Antibody mutations against a Rathayibacter VRR-NUC domain protein

A phenylalanine sits between a leucine and a glutamate on a helix late in the chain of our target, a VRR-NUC domain-containing protein from an unclassified Rathayibacter. Around it, other helices and the N-terminal tail completed the site facing an antibody Fv. Every structure and binding effect here was computed, and none was measured.

The target sequence: MAAIQQVPNLTVAEYNLLRAKQTTEAGLQREVIARAELRRWMSYHTHDSRRSNPGYPDLHLVHPGAGLSLFLELKTHTGRVRPEQRTWIDALRATGHRAYLVRPLDLFEGTVDHLLDPRNAATWPGETA

The starting Fv: VH: QVQLQQSGAELVKPGASVKLSCKASGYTITGNPMHWVKQRPGQGLEWIGEILSSFGFINYNQIFEGKATLTVDKSSTTAYLQLSSLTSEDSAVYYCARLINGYYAMDYWGQGTSVTVSS VL: DIVMTQSPSSLTVTAGEKVTMTCKSSQSLLSSYSGKNELTWYQQIPGQPPKLLIYWASTRESGVPDRFTGSGSGTDFTLTISSVQAEDLAVYYCQNNLYVPFTFGVGTKLELK

In silico complex, binder last:
Amino acid sequence: MAAIQQVPNLTVAEYNLLRAKQTTEAGLQREVIARAELRRWMSYHTHDSRRSNPGYPDLHLVHPGAGLSLFLELKTHTGRVRPEQRTWIDALRATGHRAYLVRPLDLFEGTVDHLLDPRNAATWPGETA
Amino acid sequence: QVQLQQSGAELVKPGASVKLSCKASGYTITGNPMHWVKQRPGQGLEWIGEILSSFGFINYNQIFEGKATLTVDKSSTTAYLQLSSLTSEDSAVYYCARLINGYYAMDYWGQGTSVTVSS
Amino acid sequence: DIVMTQSPSSLTVTAGEKVTMTCKSSQSLLSSYSGKNELTWYQQIPGQPPKLLIYWASTRESGVPDRFTGSGSGTDFTLTISSVQAEDLAVYYCQNNLYVPFTFGVGTKLELK
């Protein structure tokens, strides 16, 4: 049988990884905000981090109807977490706030939607970076 | 709540093209892949492809390359499937469907659009 | 591409009977990434779109009656309806959702009487 060059079948996880590697932080932010607003979250995001305390999370979401608040640090797939960002996330968690690191795979694999559904507040995932 | 509303039935001639629509509501169409599935009587279901428009990702089943074109109009939250060079083999019901949250299963389906190609 | 083989092609049973149908894949559907069998079952009532019944081989979608049970792993999967009801008249499809392109079995048609 003459061999035609075969392209291996990729898994859905492998496709999502390829998508994640090509996703910009700005694109991730726009999608997270759009999903939050559809679910009636109010959002605040830093327009210029140079005017903010170093490491403060990029995004603060407030759900008045459910009485919930989330702090999200957004990163590209390979983006490094700076020490000041880790310090802020840890401090927010230690003081009883919910703070998470979010990467593009969290969007494609459903973690973001889980976090944004206020009915899931008791089952929000832990996260370490 | 998630809804996918598809356009009405199409009766078309061989060699023509047709563009089917799927209007999405209740979620962000641009950040979730929209899938398209073909169903012919007796042939079961065939996956046509997916489009994740926020990031410019389109993936076709190779048997539909050159036949199908997937697009999304973000302003109207509508996905489109265009079928070109129609033949009787293209007579089918076409579904749009959303892939859910890490399950990789299609949890919401449009009602389907029937395409009939007749001479 | 992954070939999905369903059997039997059709079943004729009386209400209240237990039915079992099978689905075999040409490659393992156990994901090394998720640890789950990425095998999905759909129900399609005539004139309706497919409806998600079971994902991850054995997890029922919300609202699916307990009489539907999915089982199996790797390449061999089973859908069981413990006591068939009149509303279960449909075609049942299994789907590979591990590998792209997604592929479906040709279906098992369930008929009463």

H: and L: mark the heavy and light chains, each numbered sequentially, and residues without a prefix belong to the target. Each mutant was compared with the parent sequence, meaning the best design up to that point.

We begin in CDR-H2 with H:E50D/H:F57L, which was expected to be a far weaker binder. H:E50 had formed a salt bridge with R19, while H:F57 lay against R19 and Q22. The mutant could not be placed reliably. Both replacements were smaller, so they may have fallen short of R19.

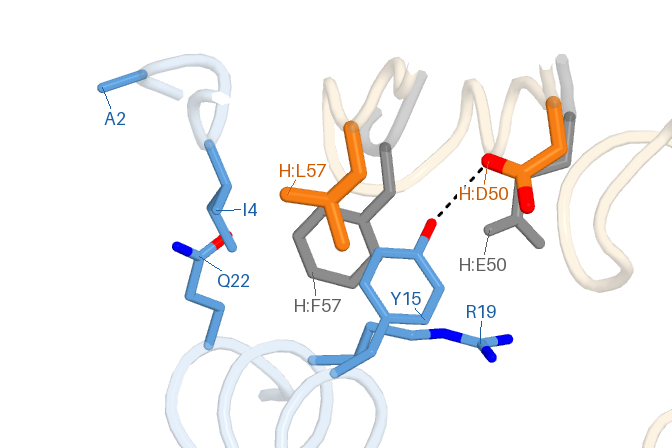
H:F57L and H:E50D near Y15, R19 and Q22, with old side chains gray, new ones orange and target residues blue. Here and below, any dashes link polar atoms that lie close in one sampled model; the description keeps to bonds found in a majority of the models.

With H:T28I/L:V100I, computed binding went up. In CDR-H1, isoleucine gave up threonine's hydrogen bonds to E31 and R35 but still touched A34, R35 and L38. In CDR-L3, L:I100 kept its backbone bonds to N9 and L10 and newly reached V12 and Y15. That added hydrophobic contact may have outweighed the lost bonds. This became the parent sequence.

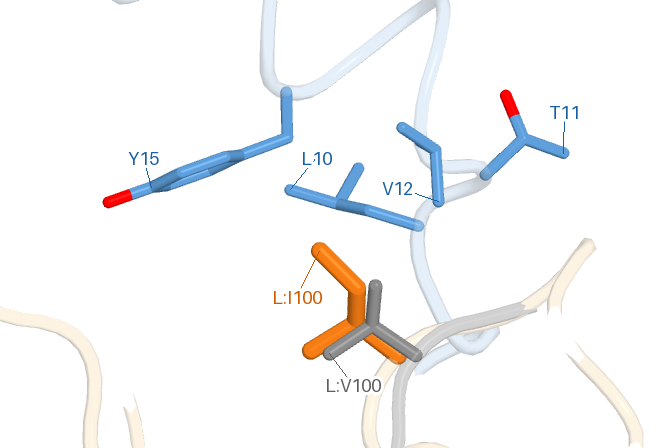
L:V100I beside L10, T11, V12 and Y15.

H:F55L/L:Y33S left predicted binding about level. H:F55 had spanned T23, G27, E31, L107 and F108, whereas leucine retained only G27 and F108. In CDR-L1, serine lost tyrosine's hydrogen bond to E109 and merely grazed A13. The Fv shifted and H:Y27 met L38, perhaps compensating. The parent sequence stayed.

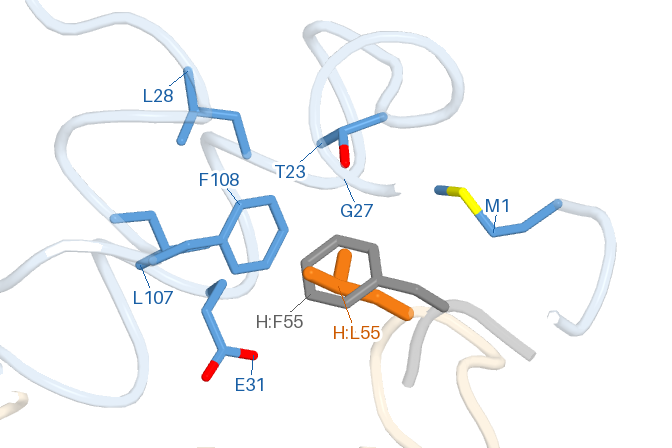
H:F55L among T23, G27, E31, L107 and F108.

The modelled interface deteriorated sharply with H:E50Y/H:Y104L, and no dependable pose emerged. Tyrosine could not supply the charge that had paired with R19. In CDR-H3, H:Y104 had covered V12 and hydrogen-bonded to N16, a bond a leucine side chain cannot make. Either loss could have been responsible.

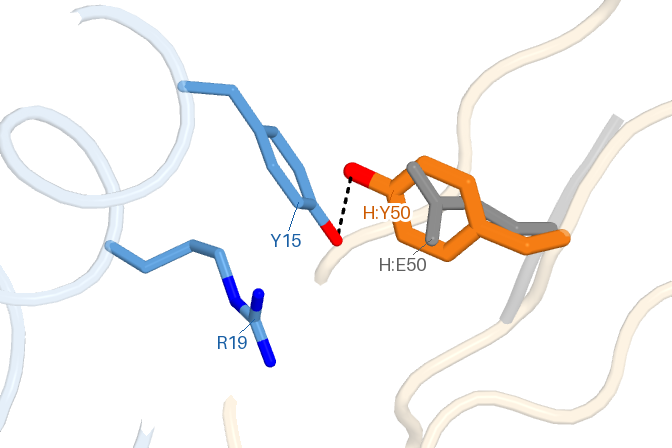
H:E50Y next to Y15 and R19.

H:F55I/H:N101I underperformed badly in silico, and its position on the target was uncertain. Beta-branched isoleucine may have fitted poorly where the flat H:F55 ring had met G27 and F108. It also replaced H:N101, which had hovered near R35, E109 and D113, possibly too polar a neighbourhood for it.

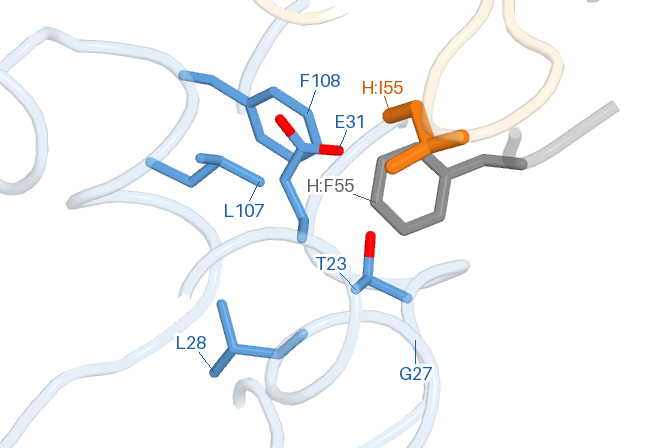
H:F55I facing G27, E31, L107 and F108.

H:G31K/H:L52Y/L:Y99K was expected to reduce affinity greatly. The backbone of H:G31 had bonded to R35, H:L52 had touched F108, and L:Y99 had rested on N9 and T11. Lysine near R35 could have brought repulsion, but without a trustworthy pose that remained a guess.

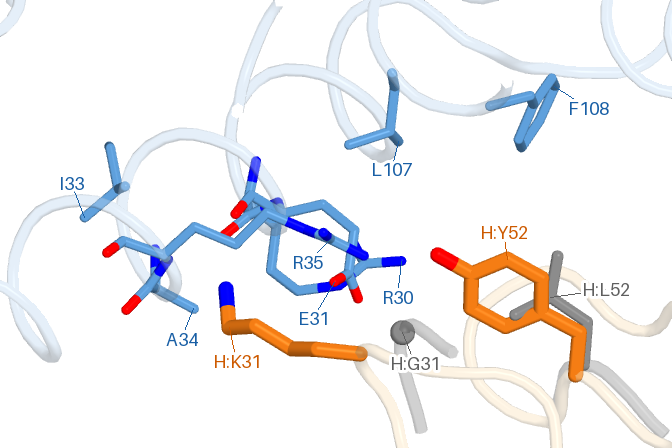
H:G31K and H:L52Y, overlaid on the parent's pose, near E31, R35 and F108.

For H:G31Y/H:N101Y/L:L98Q, computed binding went down. H:Y31 added hydrogen bonds to R39 and D113, H:Y101 settled against F108, and L:Q98 preserved leucine's contacts with T11 and V12. Meanwhile H:I28 left A34 and R35, and H:L52 left F108. The new rings may have displaced existing packing.

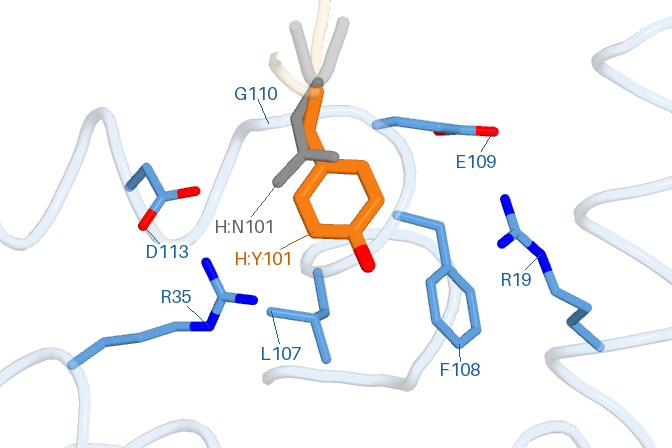
H:N101Y near R35, F108, E109 and D113.

H:G31V/H:N101H/L:Y99F was expected to bind much more weakly. Valine kept the backbone bond to R35 and leaned on that residue, which H:I28 no longer did. Histidine bonded to the F108 backbone, and L:F99 still touched N9 and T11. These contacts offered little explanation for so large a drop.

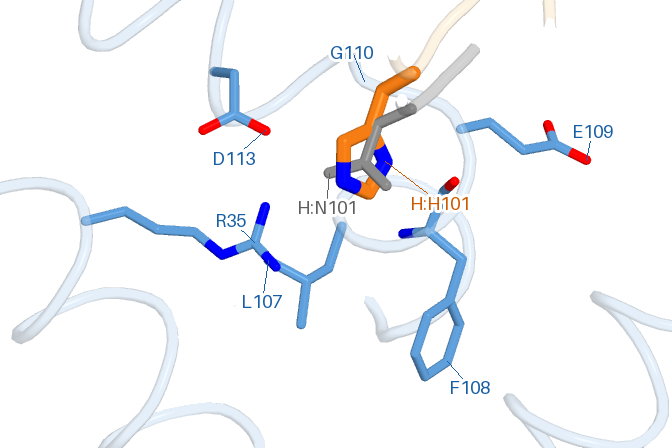
H:N101H beside F108, G110 and D113.

A steep fall in computed binding followed H:Y104T/L:Y99F. Threonine still touched V12 but lost the hydrogen bond to N16, presumably for lack of reach. L:F99 held only T11, and the L:I100 backbone let go of N9. Both chains thus made fewer contacts around the target's first helix.

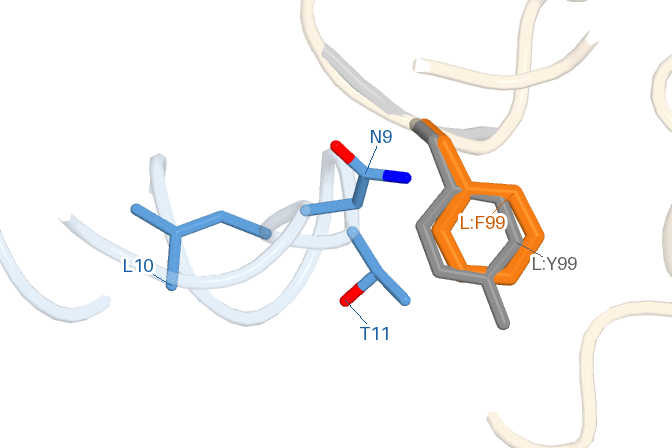
L:Y99F alongside N9, L10 and T11.

With H:T30K/L:L98F, the modelled interface deteriorated severely. Lysine, like threonine, only brushed E31 and formed no salt bridge. Phenylalanine repeated leucine's contacts with T11 and V12. Elsewhere, two hydrogen bonds to N9 disappeared while bonds to E31 and R35 appeared, an exchange that left the size of the decline unexplained.

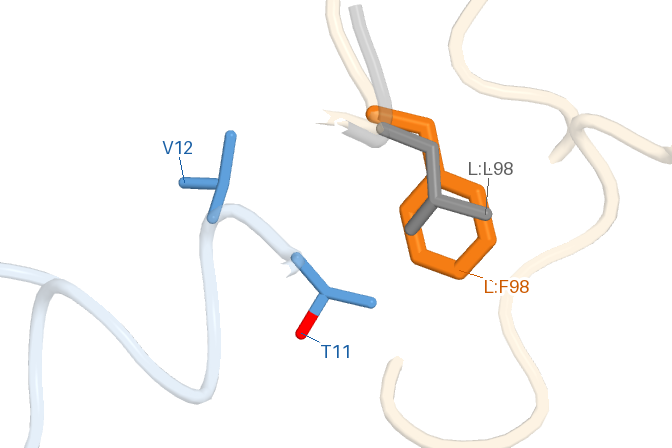
L:L98F against T11 and V12.

H:I29L/H:L52F/H:F55L outperformed the parent sequence in silico and replaced it. H:F52 reached E31 as well as F108, the smaller H:L55 covered G27, E31 and F108, and H:L29 scarcely met L38. H:F57 and H:I58 picked up I4 and M1, although two bonds to N9 were lost. Moving the ring from H:55 to H:52 may have seated CDR-H2 better, but no mutation was tested alone.

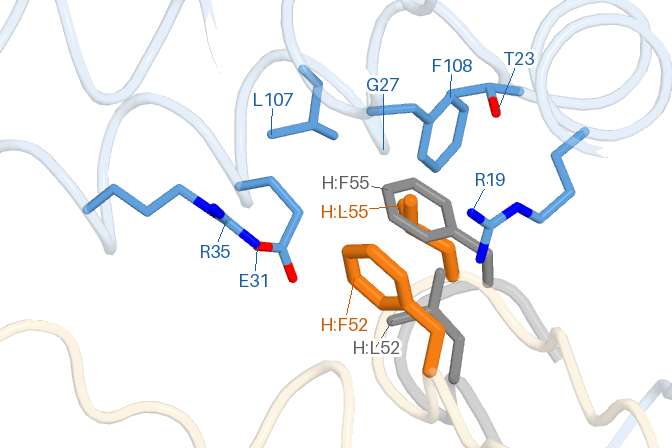
H:F55L and H:L52F around G27, E31, L107 and F108.

H:F52H/H:S54K/L:Y33K was expected to be a much weaker binder. Histidine stayed on F108 and hydrogen-bonded to R19, but left E31. H:K54 lost serine's hydrogen bond to E31, while L:K33 made a salt bridge with E109. The new polar contacts apparently could not offset a looser CDR-H2, which also released M1 and I4.

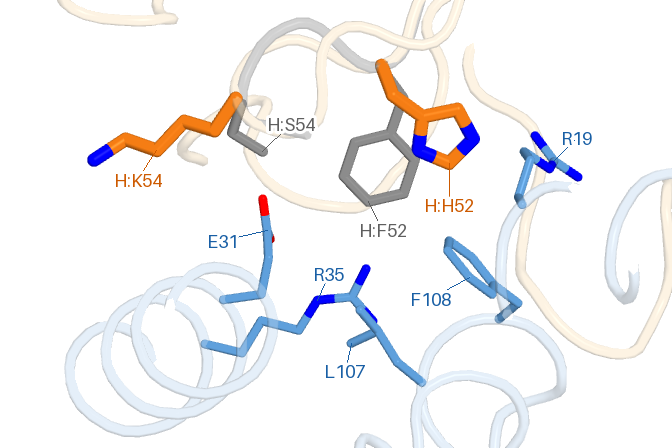
H:F52H and H:S54K near R19, E31 and F108.

Computed binding dropped heavily for H:T30V/H:L55S, which yielded no credible pose. H:T30 had only skimmed A34 and L38, whereas H:L55 had lain across G27, E31 and F108. Putting small, polar serine over that patch seemed the likelier cause.

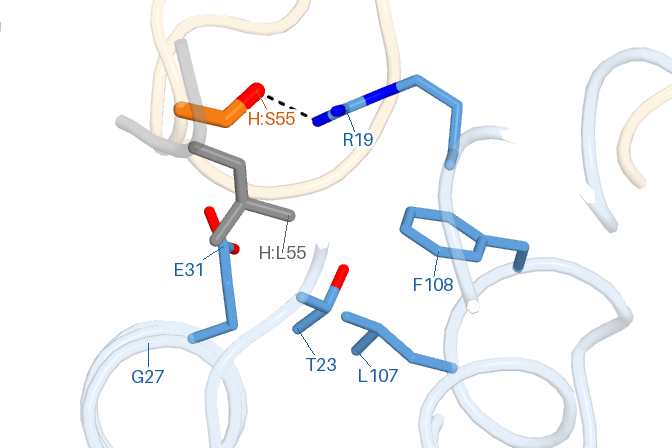
H:L55S opposite G27, E31 and F108.

H:S53A/H:N59I was expected to enhance affinity, and it became the parent sequence. The contact partners did not change: H:A53 remained at the fringe of M1, and H:I59 lay on Y15 as asparagine had. A hydrophobic side chain may simply have suited that aromatic ring better, though the alanine could also have contributed.

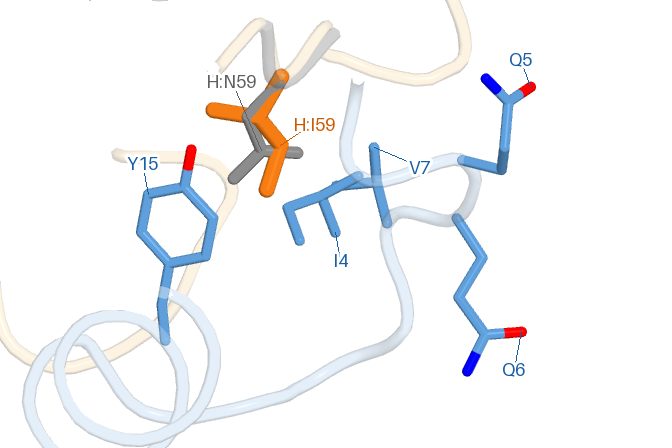
H:N59I near I4, V7 and Y15.

H:I51V/H:G56T underperformed by a wide margin in silico. Valine lost a faint contact with M1, while threonine gained packing on M1 and kept the backbone bond to A2. In CDR-H1, a backbone bond to R35 passed from H:N32 to H:G31. These changes looked too modest for the result, although replacing glycine might have strained the CDR-H2 turn.

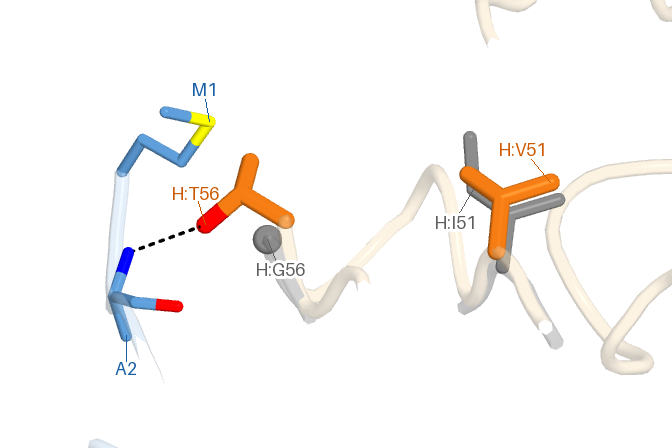
H:G56T and H:I51V beside M1 and A2.

The best design overall therefore combined H:T28I/H:I29L/H:L52F/H:S53A/H:F55L/H:N59I/L:V100I. It had a confidently modelled interface and was expected to be a far stronger binder than the starting Fv.

Its sequence: VH: QVQLQQSGAELVKPGASVKLSCKASGYILTGNPMHWVKQRPGQGLEWIGEIFASLGFIIYNQIFEGKATLTVDKSSTTAYLQLSSLTSEDSAVYYCARLINGYYAMDYWGQGTSVTVSS VL: DIVMTQSPSSLTVTAGEKVTMTCKSSQSLLSSYSGKNELTWYQQIPGQPPKLLIYWASTRESGVPDRFTGSGSGTDFTLTISSVQAEDLAVYYCQNNLYIPFTFGVGTKLELK

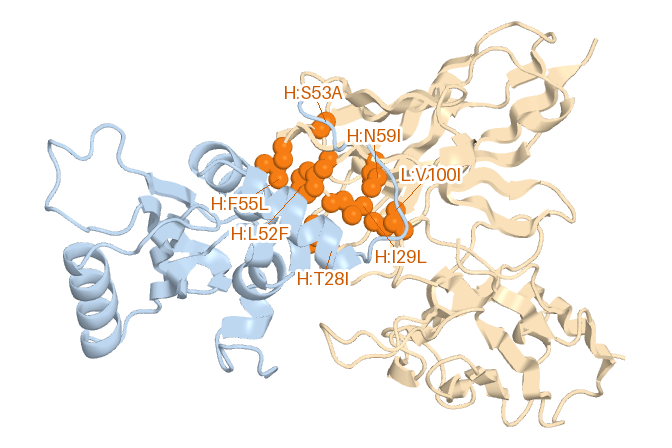
The final complex, with the target pale blue, the Fv pale orange and side chains that differ from the start as orange spheres.

So what did this target want? The predictions favored hydrophobic cover on two patches. Over F108 and its neighbours, that meant phenylalanine at H:52 with leucine at H:55. Around V12 and Y15, it meant isoleucines at L:100 and H:59. At the edge, H:I28 ended up against R39. Since mutations came in groups, these were preferences for combinations.

The predictions also favored keeping H:E50 paired with R19, with H:F57 alongside, a small hydrogen-bonding serine at H:54 for E31, and a long, polar tyrosine at H:104 for V12 and N16. Backbone bonds from H:G56, H:I58, L:I100 and L:L98 held A2, I4, L10 and V12, respectively.

They argued against replacing the glycines at H:31 and H:56, putting serine or isoleucine at H:55, or altering H:N101, L:L98 or L:Y99, although each was tried only alongside other changes. Every mutant that introduced lysine fared much worse in silico, and extra hydrogen bonds or a new salt bridge were no guarantee of better computed binding.